How do you get a grip on a patch of protein made almost entirely of loops, where greasy side chains lie among charged groups and backbone that water is happy to solvate? That was the problem facing a nanobody aimed at a bacterial BspA family leucine-rich repeat surface protein.

The target sequence: MNLGDIDTSLITDMSYLFNSTDRKDFSGIEAWDVSNVTNMSGMFEKAKAFSQPLEKWDVSKVTSMSRMFAEAESFNQPLNNWDVSNVTNMCGMFRNATSFNQPLDSWDISNVDCMDDMFEGAKAYTYGELEN

The starting nanobody: QVQLVESGGGLVQAGGSLRLSCAASGYTIFIDSMGWYRQAPGKERELVAGIRISDGSTYYADSVKGRFTISRDNAKNTVYLQMNSLKPEDTAVYYCAAITIAQTTYNYWGQGTQVTVSS

Backbone model:
Amino acid sequence: MNLGDIDTSLITDMSYLFNSTDRKDFSGIEAWDVSNVTNMSGMFEKAKAFSQPLEKWDVSKVTSMSRMFAEAESFNQPLNNWDVSNVTNMCGMFRNATSFNQPLDSWDISNVDCMDDMFEGAKAYTYGELEN
Amino acid sequence: QVQLVESGGGLVQAGGSLRLSCAASGYTIFIDSMGWYRQAPGKERELVAGIRISDGSTYYADSVKGRFTISRDNAKNTVYLQMNSLKPEDTAVYYCAAITIAQTTYNYWGQGTQVTVSS
């Protein structure tokens, strides 16, 4: 099934949707309407083949991204355009995301109250810790 | 995110019919396919029938072809298994199952409904 055929516009909770998936083809996910989603915790945790462009997603209502890309070992796509100003939890967001190396310097992290282990084991990451 | 609830099992005489129902709830837009497995005492679970939600294409195990029909009601997120010409060897617990976009195999299961065919 091409993921682009799914109307996601009414979904509010995508936590753990692709946790530990063996799925390798994520074509069409980039076109998902996620503008009503509030929870993306662990959405791609252990999704080892996942690396699709997500920069056009409207994540402005999301409050949790904890472990969202933890162990997403292939993921390396731009995220700097995301409006993360409502996010409070980024704990472990890129933990062991061993391919991730994208700037995040435009992110408004003023509401984030957990960043523990955010880049632990993210061996390719060169942009440094985020400052709150 | 998806729950499956079966109904329609029971006791029936050989040659009779039963209709099983499986209602899906939750984020049903993520369901790719639904199907029915059965498990008889002392036997392994086997796939009996399946239907792809997007286009209605169907699968049947050889042991039930011509006797069982899987169908769906998209408006109710429900699939049905019409079981005709039942035989004692059809006696089993029947489980509804679903494949979602998250995996490539059946990853959600109902609790099962008993079908007993007396001779």
């Amino acid at each position: 099934m091409n993921l682009g055929d799914i109307d996601t516009s009414l979904i509010t909770d995508m936590s753990y949707l692709f946790n530990s998936t063996d799925r390798k083809d994520f074509s069409g996910i980039e076109a998902w309407d996620v503008s009503n989603v509030t929870n993306m915790s662990g959405m791609f945790e252990k999704a080892k083949a996942f690396s699709q462009p997500l920069e056009k997603w409207d994540v402005s209502k999301v409050t949790s991204m904890s472990r969202m890309f933890a162990e997403a070992e292939s993921f390396n796509q731009p995220l700097n355009n995301w409006d993360v100003s409502n996010v409070t939890n980024m704990c472990g967001m890129f933990r062991n995301a061993t391919s991730f190396n994208q700037p995040l310097d435009s992110w408004d992290i003023s509401n984030v109250d957990c960043m523990d282990d955010m880049f632990e084991g993210a061996k390719a990451y060169t942009y440094g810790e985020l400052e709150n | 995110q998806v729950q499956l609830v079966e109904s329609g099992g029971g006791l029936v005489q050989a040659g009779g019919s039963l209709r099983l129902s499986c209602a899906a709830s939750g984020y049903t837009i993520f369901i790719d396919s639904m199907g029915w497995y059965r498990q008889a005492p002392g036997k392994e679970r086997e796939l009996v029938a399946g239907i792809r939600i997007s286009d209605g294409s169907t699968y049947y195990a050889d042991s039930v072809k011509g006797r069982f029909t899987i169908s769906r009601d998209n408006a109710k997120n429900t699939v049905y298994l019409q079981m005709n010409s039942l035989k004692p060897e059809d006696t089993a617990v029947y489980y509804c199952a679903a494949i979602t976009i998250a995996q490539t195999t059946y990853n959600y299961w109902g609790q099962g409904t008993q079908v007993t065919v007396s001779s």

Every structure here was predicted, and each mutation's effect was judged from the computed interface, with nothing measured. Residues are numbered sequentially along each chain, without an antibody numbering scheme.

At the outset, the binder's Tyr27, Ile29 and Phe30 in CDR1 gathered around target Ile11. From CDR3, Ile101 reached a neighbouring hydrophobic cluster.

## Position 32

We began with binder Asp32 to Tyr, in CDR1, and the modelled interface deteriorated. Both residues lay against target Met1, and CDR3 even gained contacts with target Met1 and Phe18. The contacts did not explain the loss, and the starting design remained the running best.

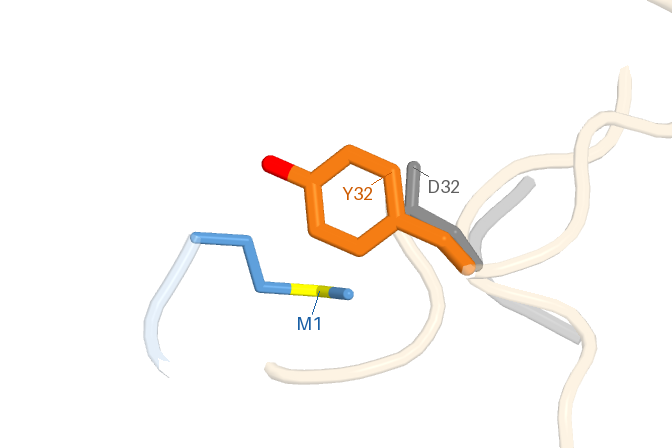
Asp32 to Tyr beside target Met1, with the old side chain gray, the new one orange and target residues blue. Here and below, any dashes link polar atoms that lie close in one sampled model; the text counts only contacts that most of the models share.

## Position 103

Binder Gln103 to Glu, in CDR3, left the modelled interface essentially unchanged. Glutamine only grazed the target from Asn19 to Asp22, and glutamate made no lasting contact, so there was probably little to lose. Glutamine stayed.

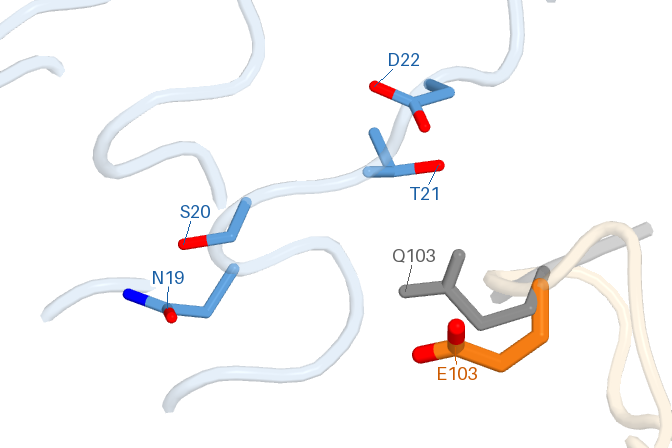
Gln103 to Glu near target Asn19, Ser20, Thr21 and Asp22.

## Position 30

With binder Phe30 to Asn, the modelled interface deteriorated sharply. The ring had nestled among target Ile6, Ile11, Leu17 and Trp32, whereas the mutant could not be placed with confidence. A small polar amide was presumably a poor substitute in such oily surroundings.

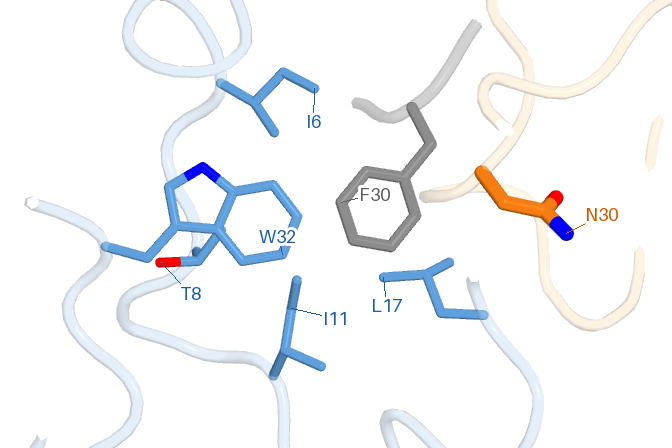
Phe30 to Asn among target Ile6, Thr8, Ile11, Leu17 and Trp32.

## Positions 30 and 101

The next step paired binder Phe30 to Gly with Ile101 to Arg, and the modelled interface deteriorated severely. Ile101 had contacted target Leu3, Ile6, Phe18 and Trp32, with a backbone hydrogen bond to Arg23. Now no reliable pose emerged. Removing the ring or putting a charge into that cluster could each have been responsible.

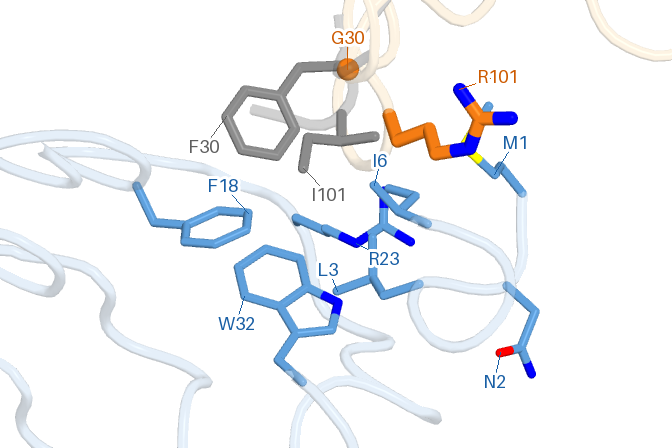
Ile101 to Arg and Phe30 to Gly, laid onto the earlier pose near target Leu3, Ile6, Phe18, Arg23 and Trp32.

## Position 29

Binder Ile29 to Tyr made the modelled interface deteriorate. Isoleucine had touched target Ile6 and Ile11, but tyrosine kept only Ile11. Although binder Ala102 gained target Phe18, Tyr27 lost Ile11 and Phe30 lost Ile6, suggesting that the larger ring disturbed its CDR1 neighbours.

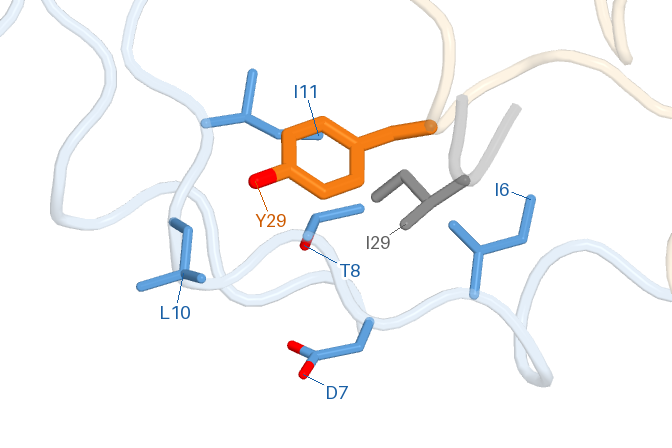
Ile29 to Tyr near target Ile6, Thr8 and Ile11.

## Position 29 again

The modelled interface also deteriorated with binder Ile29 to Arg. The model could not settle on a pose, so there were no new contacts to trust. A long, charged side chain probably suited the two target isoleucines poorly. The starting design still stood.

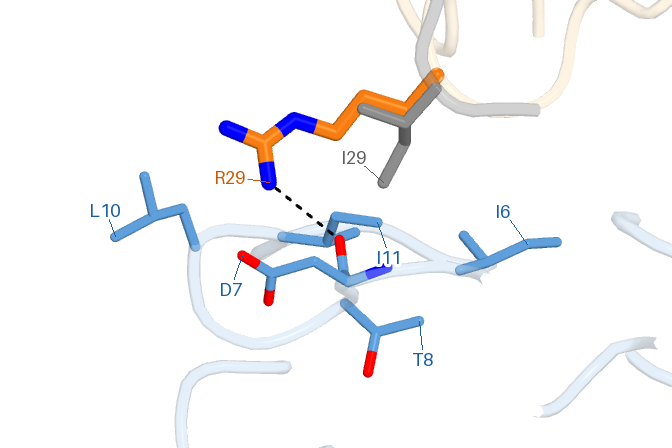
Ile29 to Arg near target Ile6, Asp7 and Ile11.

## Positions 27 and 29

Binder Tyr27 to Arg came together with Ile29 to Val, and the modelled interface improved. Where tyrosine had leaned on target Ile11, arginine hydrogen-bonded to the backbone of Asp13 and Ser15 and touched Leu17. Valine kept Ile11 while giving up Ile6.

Arginine's long reach and hydrogen-bond donors suit exposed backbone carbonyls, though this step could not divide the credit. Both mutations entered the running best.

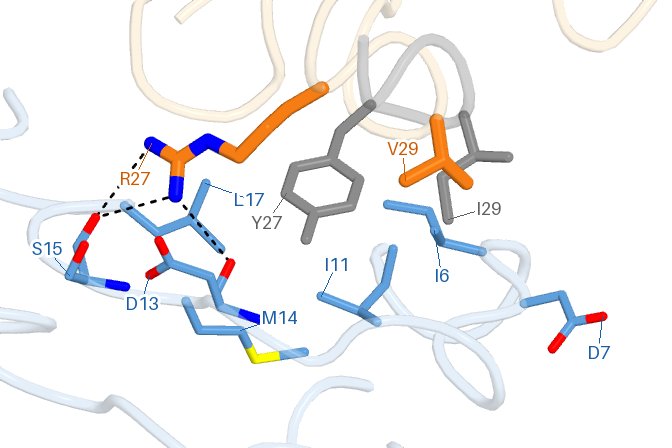
Tyr27 to Arg and Ile29 to Val near target Ile6, Ile11, Asp13, Ser15 and Leu17.

## Position 104

After binder Thr104 to Ser, in CDR3, the modelled interface improved. Threonine had hydrogen-bonded to target Asp22, including through the backbone, and had also pressed against it. Serine kept the bonds without the packing. Perhaps the hydroxyl sat more easily beside the carboxylate once the methyl group was gone. Serine was carried forward.

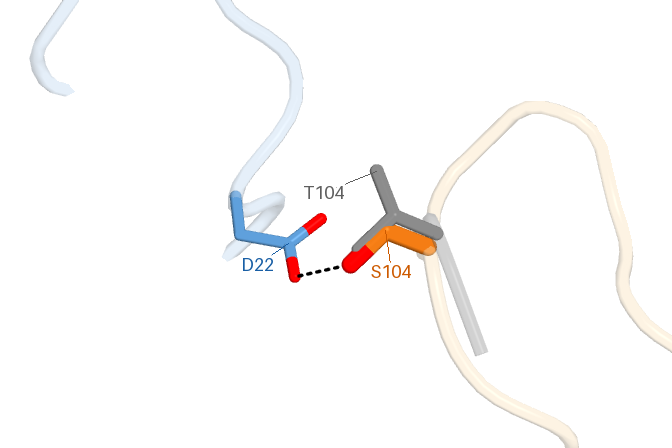
Thr104 to Ser beside target Asp22.

## Position 99

Binder Ile99 to Lys, also in CDR3, improved the modelled interface and joined the running best. Neither residue touched the target consistently, so the contacts offered no explanation. An effect on loop shape, or on attraction to this acidic target, was only a possibility.

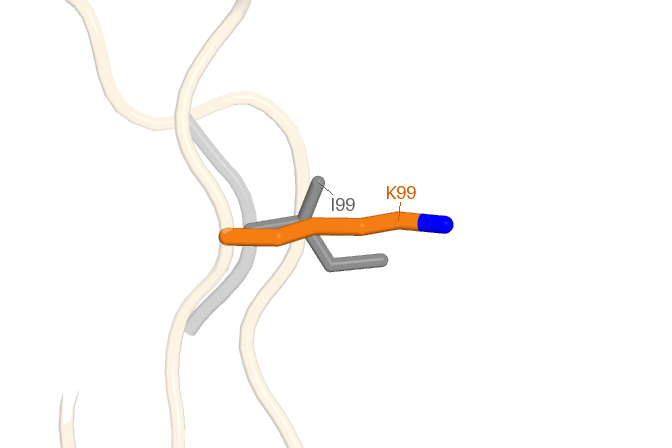
Ile99 to Lys, with no target residue close enough to draw.

## Positions 27 and 101

When binder Arg27 to Leu was combined with Ile101 to Tyr, the modelled interface deteriorated badly. Leucine traded arginine's backbone bonds for contact with target Ile11. Tyrosine kept target Met1 and the backbone bond to Arg23, but lost Leu3, Ile6, Phe18 and Trp32.

The whole pose shifted, and binder Val29, Phe30 and Gln103 lost their respective contacts with target Ile11, Thr8 and Ser20. Neither mutation was kept.

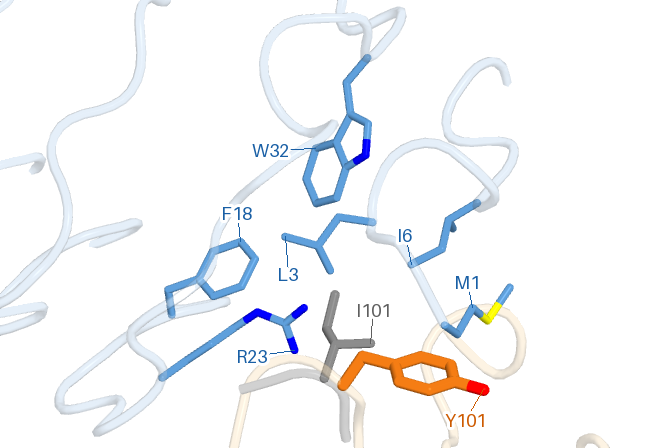
Ile101 to Tyr near target Met1, Leu3, Ile6, Phe18, Arg23 and Trp32.

## Position 27

Binder Arg27 to Leu, on its own, made the modelled interface deteriorate. Leucine merely brushed target Ile11 and Asp13, the bonds to the Asp13 and Ser15 backbone vanished, and binder Val29 slipped off Ile11. This argued for the value of arginine's hydrogen bonds, and arginine stayed. The loss was smaller than in the previous step, suggesting that Tyr101 had carried a cost of its own.

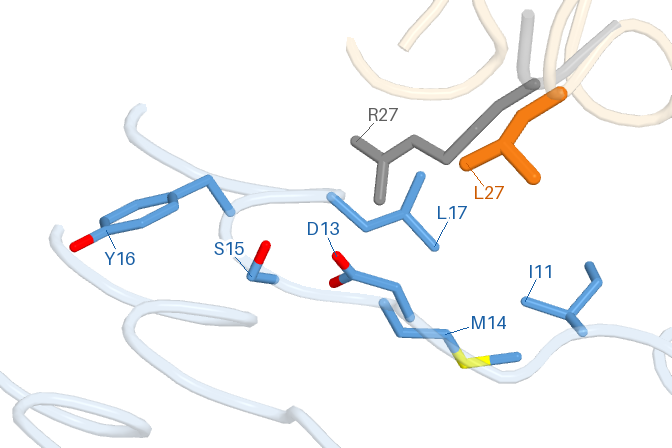
Arg27 to Leu near target Ile11, Asp13, Ser15 and Leu17.

## Back to position 30

A steep deterioration of the modelled interface followed binder Phe30 to Ala. In the running best, the ring touched target Ile6, Thr8, Ile11, Leu17 and Trp32; with alanine, the binder's placement became uncertain. Being nonpolar was apparently insufficient without the bulk to span those residues.

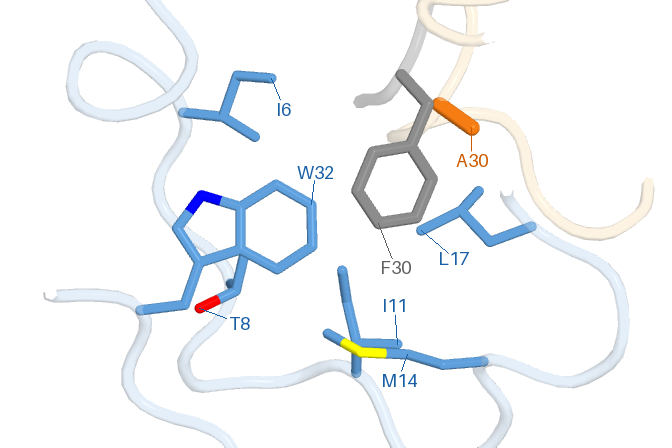
Phe30 to Ala among target Ile6, Thr8, Ile11, Leu17 and Trp32.

## Positions 29 and 104

With binder Val29 to Ile and Ser104 to Glu, the modelled interface deteriorated. Isoleucine regained target Ile6, although binder Phe30 lost Thr8. Glutamate kept the backbone bond to target Asp22, but replaced serine's other hydrogen bond with a close approach of two negative charges. Repulsion was a plausible cause, though neither mutation was tested alone. Both were dropped.

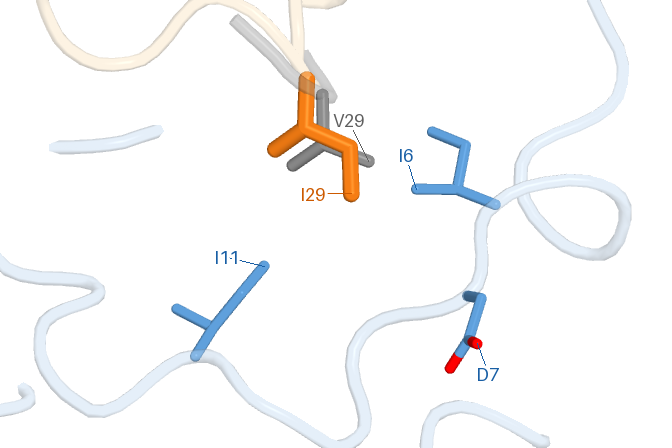
Val29 to Ile near target Ile6, Asp7 and Ile11.

## Positions 30 and 103

Binder Phe30 to Val arrived with Gln103 to Glu, and the modelled interface deteriorated heavily. No dependable pose remained to show either the ring's former contacts or the hydrogen bond Gln103 had been making to the target's Ser20 backbone. Earlier steps pointed to the missing ring, but glutamate had been tolerated only before that bond appeared, so it may have contributed.

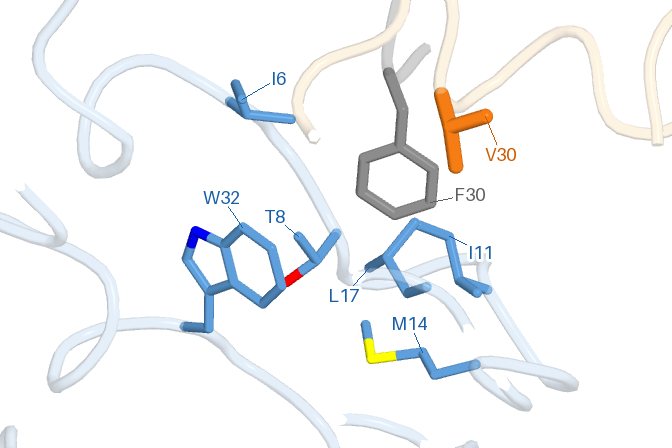
Phe30 to Val among target Ile6, Thr8, Ile11, Leu17 and Trp32.

## Position 101

Binder Ile101 to Val left the modelled interface about the same. Valine lost target Trp32 but retained Met1, Leu3, Ile6, Phe18 and the backbone bond to Arg23. A slightly shorter branched side chain seemed adequate, but the running best kept isoleucine.

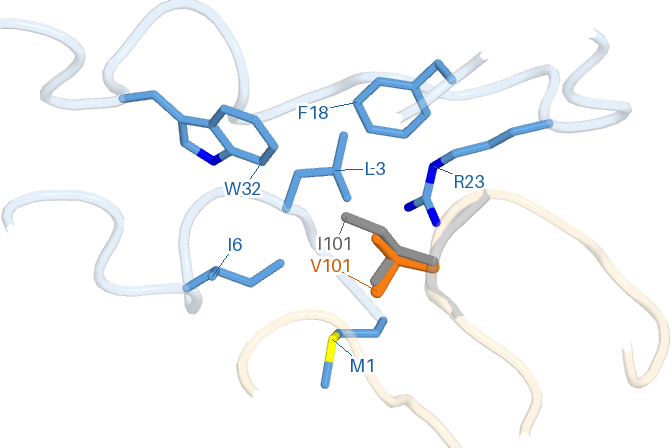
Ile101 to Val near target Met1, Leu3, Ile6, Phe18, Arg23 and Trp32.

## What the target wants

The best design overall carried Tyr27 to Arg, Ile29 to Val, Ile99 to Lys and Thr104 to Ser. Its modelled interface had improved greatly over the start, though the prediction was only moderately confident.

The final nanobody: QVQLVESGGGLVQAGGSLRLSCAASGRTVFIDSMGWYRQAPGKERELVAGIRISDGSTYYADSVKGRFTISRDNAKNTVYLQMNSLKPEDTAVYYCAAKTIAQSTYNYWGQGTQVTVSS

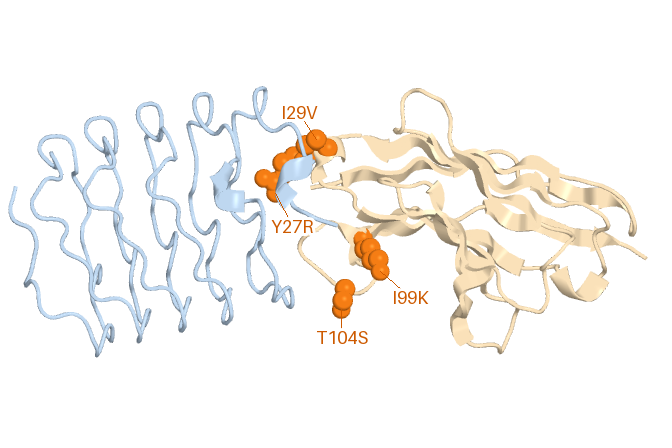
The final complex, with the target pale blue, the binder pale orange and side chains that differ from the start as orange spheres.

The predictions favored two hydrophobic anchors on the binder: phenylalanine at 30, against target Ile6, Ile11, Leu17 and Trp32, and isoleucine or valine at 101, against Leu3, Ile6 and Phe18. Beside them, they favored a compact aliphatic residue at 29, on target Ile11.

Around that core, they favored hydrogen bonds: binder Arg27 to the target's Asp13 and Ser15 backbone, and binder residues 101 to 104 along target Ser20 to Arg23, ending with a small hydroxyl beside Asp22. Lysine at 99 was preferred for reasons that remained unclear.

They disfavored smaller side chains at binder position 30, tyrosine or arginine at 29, leucine at 27 and tyrosine at 32. On the less direct evidence of paired mutations, they also cautioned against bulk or charge at 101 and an acid at 104, facing target Asp22.